Side-chain changes in a minibinder against RuvA

A lysine near the start of a helix is the most distinctive residue of the site studied here, offering both a positive charge and a long hydrocarbon stem to any partner. It belongs to the Holliday junction branch migration complex subunit RuvA of a Nitrospirota bacterium, which was the target for a minibinder of 77 residues. The structures and binding effects described below were all computed by a predictive model, and none was measured.

Target sequence: MIASLTGRLALKAPTHLVLDVQGVGYEVFIPLSSYYGLPNLSENTSLSVHTHVREDAIQLFGFLTSQEKEAFVLLTSVSGVGPKLALSVLSALPVSDLVSAIQSENVEKLTTVPGIGNKSASRLVLELKDKVGKLHPGLSPAHDSPGQGQDTTFDDALSALVNLGYRPQDAKDALKQVKKCNPEPIALKDMIRESLKELAKR

Starting binder sequence: SEEAERIVRELQKVADEIWPDPELEPLYNAIWDAVENYDENPEVIRAAIEVARQYLDKYPDIARRIIRLAEELLAEQ

A model of the two together, with the target as the first chain:
């Protein structure tokens, strides 16, 4: 099992990356929370990795914190929750918010995640409420990305929301609302987080 | 029902097999809508069948698996 990778960041996208480890390129799927903490291309980084083995594939899932990896493993342990859905949860909710929602049996909060309906949310609460106490609140990266251009940030945020499963027009409308309420430049992470809040209000 | 739950698990496995292919995203979404809503609204099962039929030419093995499982699920309703 591959538990971690350290190497050069050869490709960086909101949904996945390629890490060059001494000439071997590993494709690693990531949540948006990990994407925000990645360095620039060609820089070195380390990921906490979960190896997911199927009959027809080996997939690598990468995280910047062990808490995110542990949360991913717990989420995928629930019947009917696969890797795409688990990534959507971690993209929409910090680990601390996920833990709080499960412990308070807040099914409605969980259904705001794309692809999670009442059945999946209820299963998450039922199966995980006694297990999420093992997760410590993850360190939230207090990371502002200085010097980001607003138009580039908007396009990156739009791509991320569409990749999460939102329709392009809904994602655009949410981003426009966030930009209207925040006329000063904001980091990509904050733009996506605020846009997810806007999409959850609907 | 126990048989409907087995079929649902098989559909979920198919959905996980086709991810992350972006060309198959509509099929992924149709499977998940059926899995989440079939017992309240069996029409989502028929919608998933219609989406899968659009993939019969390019992805026949995947499309036929989904149609077979969805028809079995519909019969359990």
């Amino acid at each position: 099992m591959i538990a971690s990778l350290t190497g050069r960041l050869a490709l960086k996208a909101p949904t996945h990356l390629v890490l060059d480890v001494q000439g071997v390129g590993y494709e690693v799927f990531i949540p948006l929370s990990s994407y925000y903490g990645l360095p620039n291309l060609s820089e070195n980084t380390s990921l906490s990795v979960h190896t997911h083995v199927r009959e027809d594939a080996i997939q690598l899932f990468g995280f910047l914190t062990s808490q995110e990896k542990e949360a991913f493993v717990l989420l995928t342990s629930v019947s009917g929750v696969g890797p795409k859905l688990a990534l959507s949860v971690l993209s929409a909710l910090p680990v601390s918010d996920l833990v709080s929602a499960i412990q308070s049996e807040n099914v409605e909060k969980l259904t705001t995640v794309p692809g999670i309906g009442n059945k999946s949310a209820s299963r998450l609460v039922l199966e995980l409420k006694d297990k999420v106490g093992k997760l410590h609140p993850g360190l939230s990266p207090a990371h502002d990305s200085p010097g980001q251009g607003q138009d580039t940030t908007f396009d990156d945020a739009l791509s991320a929301l569409v990749n999460l499963g939102y329709r392009p027009q809904d994602a655009k409308d949410a981003l426009k609302q966030v930009k209207k309420c925040n006329p000063e430049p904001i980091a990509l992470k904050d733009m996506i987080r605020e846009s997810l809040k806007e999409l959850a209000k609907r | 029902s126990e048989e409907a739950e087995r079929i649902v698990r098989e559909l979920q496995k198919v959905a996980d097999e086709i991810w992350p292919d972006p060309e198959l995203e509509p099929l992924y979404n149709a499977i998940w809508d059926a899995v989440e809503n079939y017992d309240e609204n069996p029409e989502v099962i028929r919608a998933a069948i219609e989406v899968a039929r659009q993939y019969l030419d390019k992805y026949p093995d995947i499309a036929r698996r989904i149609i077979r499982l969805a028809e079995e699920l519909l019969a359990e309703q």

In the starting model, the lysine, K84, lay against binder residues W19 and Y28. W19, in the loop between the binder's first two helices, also contacted the target's F29, F61 and L87, while the neighbouring P20 rested on F29. From the binder's first helix, Q12 met the target's G80, and the backbone of D16 formed a hydrogen bond with the target's R54. From the second helix, W32 contacted the target's L85, E36 lay against G117 and hydrogen-bonded to S120, and D39 formed a salt bridge with K119. Each design was made from, and compared with, the best obtained up to that point, here called the baseline.

The first design changed D to E at position 33 and V to A at position 35, both in the second helix, and was predicted to strengthen binding. Position 33 had no consistent contact with the target before or after, and position 35 only grazed the target's K119 in either form, so the contacts did not explain the gain. Glutamate and alanine generally favour helices more than aspartate and valine do, and the pair may have steadied the helix carrying W32 and E36. Both changes entered the baseline.

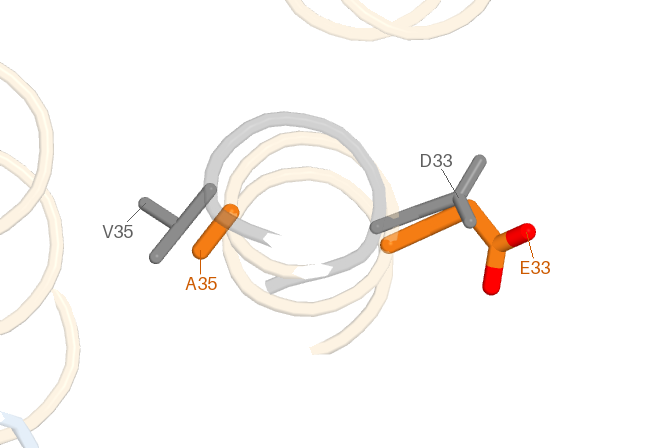
The V35A and D33E changes, with old side chains in gray and new ones in orange; target residues, blue in the close-ups, are too distant to be drawn here. These views use one predicted model apiece and draw its polar contacts as dashes; only those that persist from model to model count as bonds in the text.

Changing Q to H at position 12 and D to E at position 16, both in the first helix, gave a predicted loss. H12 lay against the target's G80 as the glutamine had, whereas E16 rested on G82 and lacked the backbone hydrogen bond to R54. Loss of that bond was a plausible cause, although the histidine could also have contributed. The baseline was retained.

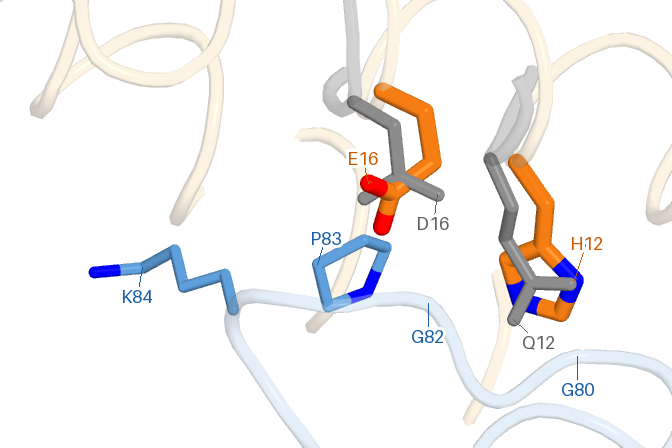
The D16E and Q12H changes beside target residues G80, G82, P83 and K84.

The next design combined D to P at position 16 with E to F at position 36, and predicted binding was much weaker. The model could not place this binder reliably, so only the original contacts could guide interpretation. In the baseline, E36 hydrogen-bonded to both the side chain and the backbone of the target's S120, which a phenylalanine ring cannot do. Proline, meanwhile, might have distorted the end of the first helix, where the binder's backbone met R54. Either could have accounted for the result, and neither was kept.

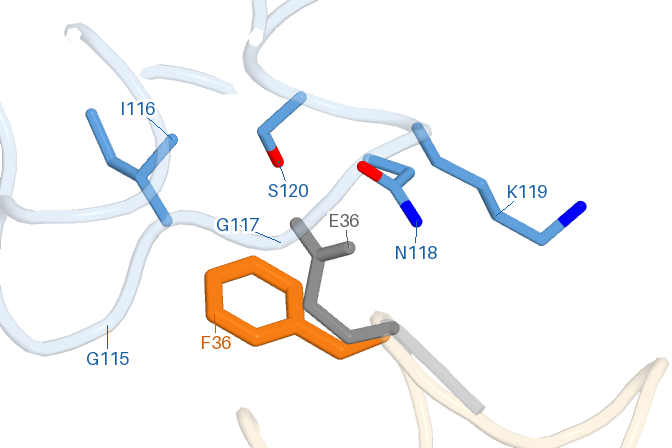
The E36F change, laid onto the earlier design's pose, with target residues G115 to S120.

A single change of D to N at position 21, in the binder's loop, left predicted binding essentially unchanged. Neither residue made a persistent contact with the target, which suggested that the negative charge there mattered little. The baseline kept its aspartate.

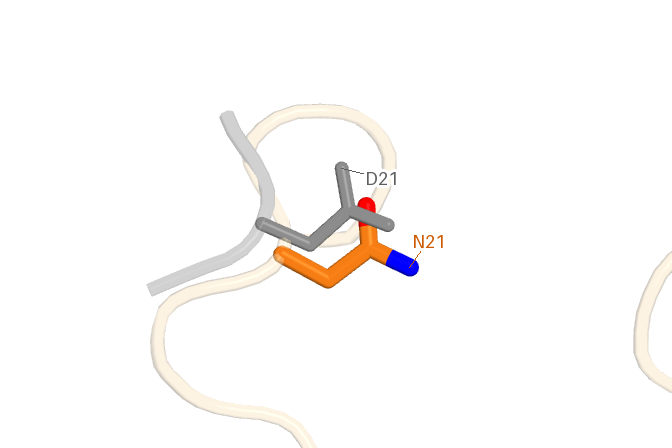
The D21N change, with no target residue near enough to be drawn.

Changing W to D at loop position 19 and A to E at position 35 was predicted to destabilize the complex severely. No dependable binding arrangement emerged. The tryptophan had spanned the target's F29, F61, K84 and L87, and a small, charged aspartate would be a poor cover for that largely nonpolar surface. Since A35 had only brushed K119, removal of the tryptophan seemed the likelier cause, but the two effects were not separated. The design was set aside.

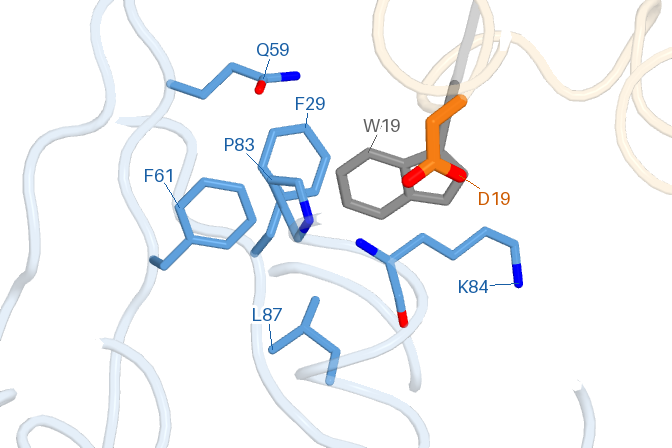
The W19D change, laid onto the earlier design's pose, among target residues F29, Q59, F61, P83, K84 and L87.

In the first helix, R to W at position 9 together with D to L at position 16 produced a large predicted loss. The binder's placement was again too uncertain for new contacts to be assigned. R9 had hydrogen-bonded to the target's S79, and the backbone of D16 to R54. A bulky ring may have fitted poorly beside S79, or leucine may have shifted the helix end, where aspartate could have helped to set the backbone geometry. Neither change was carried forward.

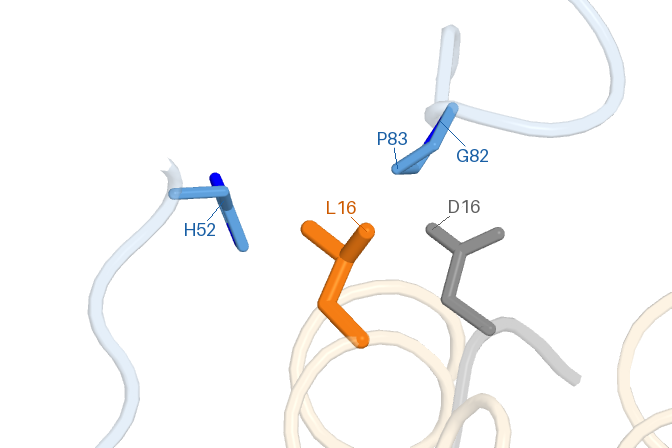
The D16L change near target residues H52, G82 and P83.

Predicted binding was also far weaker when E was changed to M at position 17, in the first helix, and E to L at position 36, in the second. This complex could not be modelled with confidence. E17 had made only marginal contact with the target's R54, while E36 had lain against G117 and hydrogen-bonded to S120. Leucine, like phenylalanine before it, offered no side-chain acceptor for those bonds. This pointed toward position 36, although both designs carried a second change. The baseline stood.

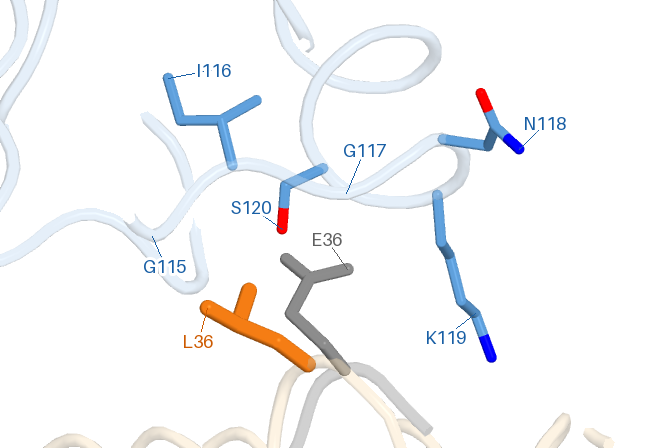
The E36L change beside target residues G115 to S120.

The combination of R to Q at position 9 and P to L at position 20 was predicted to weaken binding. Q9 preserved the hydrogen bond to the target's S79, L20 still rested on F29, and the binder's W19 gained a contact with P83. These contacts gave no clear reason for the loss. One possibility was that the rigid proline had helped to hold the loop in shape around W19. Both changes were discarded.

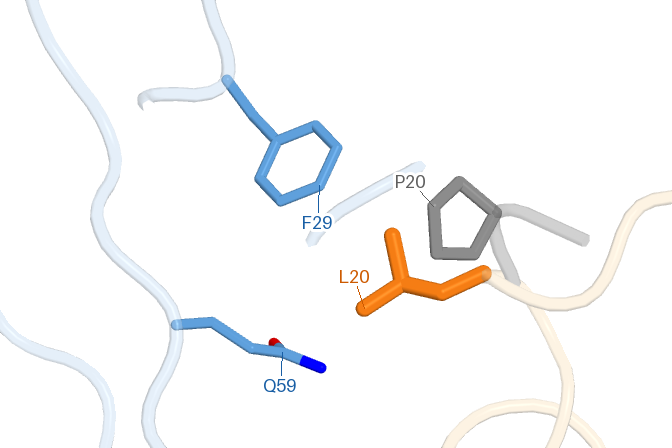
The P20L change with target residues F29 and Q59.

Changing R to L at position 9, on its own, brought a predicted gain. The hydrogen bond to the target's S79 gave way to close nonpolar contact with the same residue, and in the second helix the binder's Y38 came to lie against K119. The hydrogen bond was thus dispensable in the model. An exposed polar bond must compete with water, and a leucine fitting snugly against this target loop may have been worth more. L9 joined the baseline.

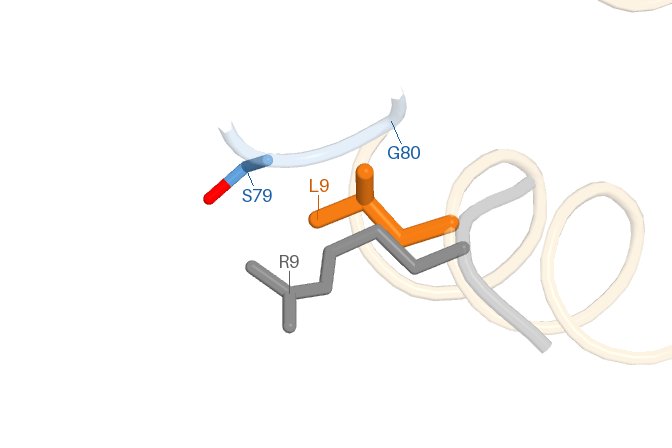
The R9L change beside target residues S79 and G80.

A design with Q to E at position 12 and Y to W at position 28, in the second helix, had weaker predicted binding. E12 kept the contact with the target's G80 and added a salt bridge with R123, while W28 lay against K84 as the tyrosine had. The contacts alone therefore did not account for the result. The larger ring may have sat less well against the lysine, or the glutamate may have been costly to shield from water. The design was dropped despite its new salt bridge.

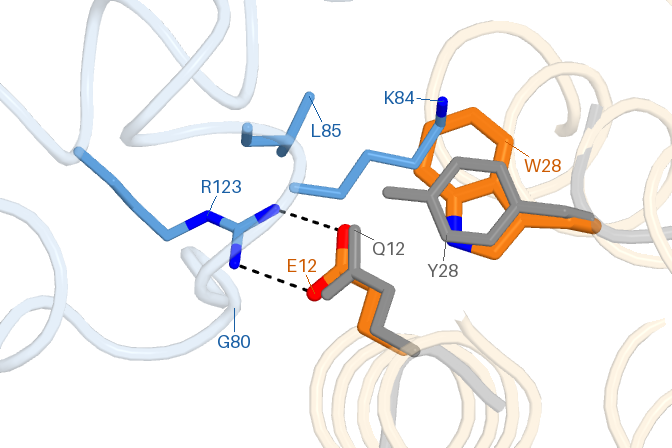
The Q12E and Y28W changes with target residues G80, K84, L85 and R123.

The single change of Q to K at position 12 was predicted to stabilize the complex. The lysine retained the contact with the target's G80 and formed a hydrogen bond to S120, although this brought it close to the like charge of R123. Elsewhere, the binder's Y38 gained a hydrogen bond to K119, and E36 shifted from G117 toward G115, giving up its bonds to the backbone of K119 and S120. None of glutamine, histidine or glutamate at position 12 had bonded to S120, so the reach of lysine and its donor tip may have outweighed the repulsion. K12 was adopted.

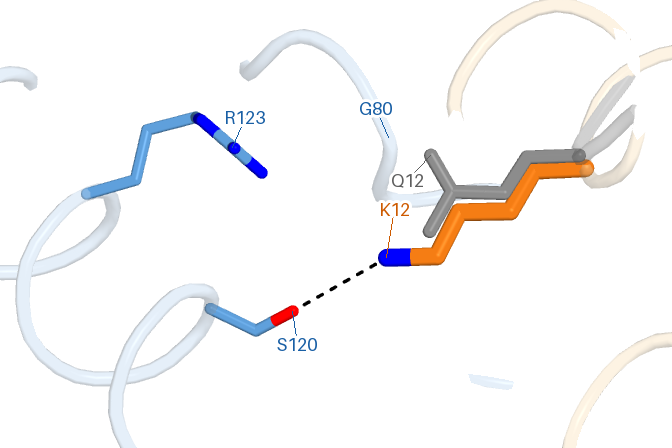
The Q12K change with target residues G80, S120 and R123.

Changing L to T at position 9 caused a large predicted loss. Threonine scarcely reached the target's S79, and the binder's E36 lost its contact with G115. Arginine, glutamine and leucine had all been long enough to engage S79, which suggested that reach mattered here. Threonine's branching near the backbone, which is unfavourable in helices, may have added to the cost. Leucine remained in the baseline.

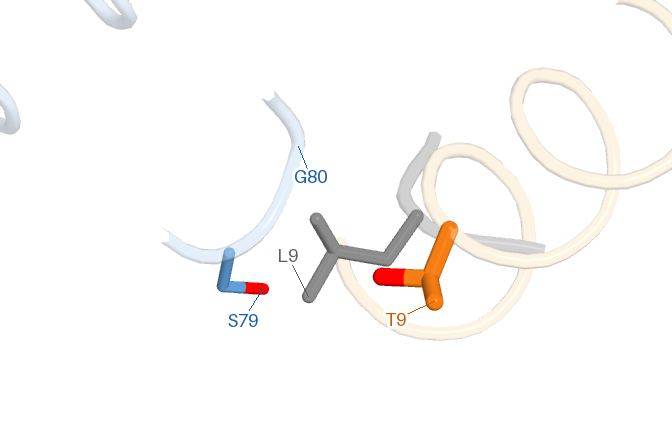
The L9T change beside target residues S79 and G80.

Two changes of E to D, at positions 17 and 36, were together predicted to weaken binding greatly. Position 17 by now made a backbone hydrogen bond to the target's R54, which survived, and the binder's D16 gained a contact with G82. E36 had lain against G115 and hydrogen-bonded to S120 and the backbone of G117, whereas D36 made only a glancing contact with G115. The likely inference was that a negative charge was insufficient at position 36 without the extra methylene that carried it to the target loop. Both glutamates were retained.

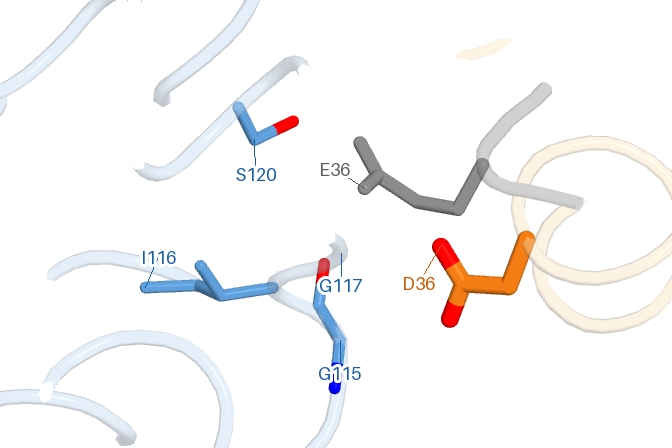
The E36D change with target residues G115, I116, G117 and S120.

Predicted binding was stronger with V to D at position 8, in the first helix, and D to N at position 21. Valine had made no lasting contact, but D8 formed a salt bridge with the target's R123, which the binder's L9 now also contacted. E36 moved from G115 back against G117 and regained its bond to the backbone of K119. N21 remained out of contact and had been neutral alone on an earlier baseline, so D8 was the probable source of the gain. Its charge may also have eased the repulsion between K12 and R123. Both changes were carried forward.

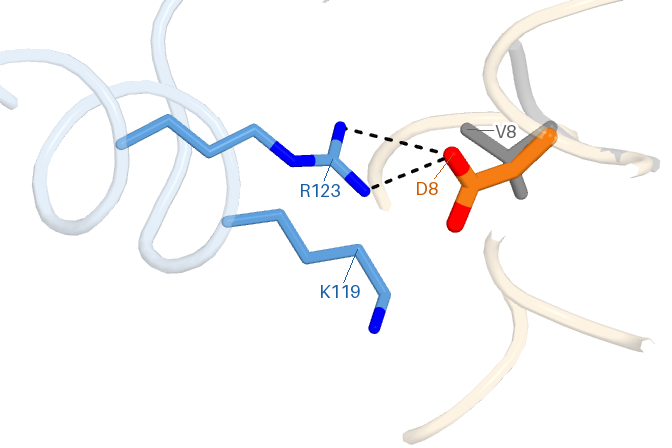
The V8D change with target residues K119 and R123.

Changing W to Q at position 19 and Y to E at position 28 was predicted to destabilize the complex greatly. Q19 only skimmed the target's R54 and Q59, losing the tryptophan's contacts with F29, F61, K84 and L87 and its backbone bond to R54. E28 exchanged the ring's contact with K84 for a salt bridge. The binder's D16 moved from R54 to G82, P83 and the backbone of K84, P20 left F29, and W32 lost a hydrogen bond to the backbone of G115. The new ion pair apparently could not make up for removing both aromatic side chains, and the baseline was kept.

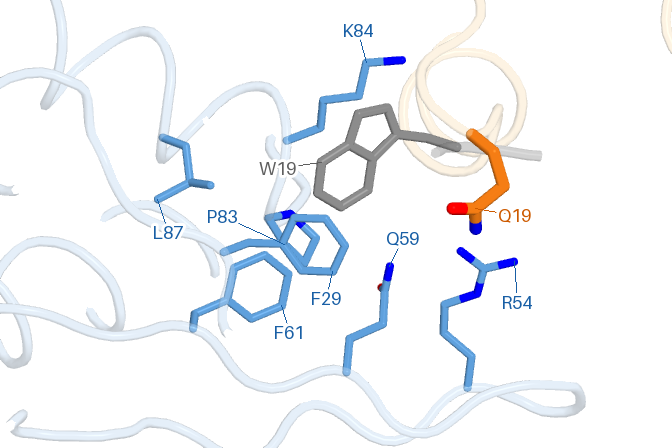
The W19Q change among target residues F29, R54, Q59, F61, P83, K84 and L87.

The best design overall therefore carried D8, L9, K12, N21, E33 and A35 as its changes from the start. Its predicted binding was far stronger than that of the starting binder, and its interface was modelled with confidence.

Final binder sequence: SEEAERIDLELKKVADEIWPNPELEPLYNAIWEAAENYDENPEVIRAAIEVARQYLDKYPDIARRIIRLAEELLAEQ

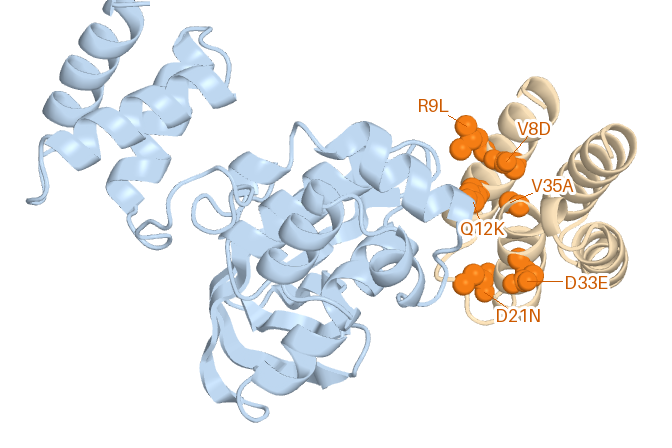
The whole final complex, with the target in pale blue, the binder in pale orange and the side chains that differ from the start as orange spheres.

Taken together, the predictions favoured a binder that covered the target's F29, F61, K84 and L87 with a large aromatic side chain, W19. Around it, P20 rested on F29, Y28 on K84 and W32 on L85, while the backbone of positions 16, 17 and 19 bonded to R54. They also favoured a full-length glutamate at binder position 36, hydrogen-bonding to the target segment from G117 to S120, with Y38 and D39 engaging K119. The evidence for W19 and E36 came from paired changes, and W32, Y38 and D39 were never varied.

Along the binder's first helix, the predictions preferred leucine at position 9 against the target's S79, lysine at position 12 reaching S120 and, probably, aspartate at position 8 paired with R123. They disfavoured threonine at position 9, along with designs that put smaller polar residues at position 19, shortened or nonpolar side chains at position 36, or replacements at positions 16, 20 or 28. A new salt bridge was no guarantee of a predicted gain on this basic surface, and it accompanied one only where the aromatic contacts and the glutamate's hydrogen bonds were left in place.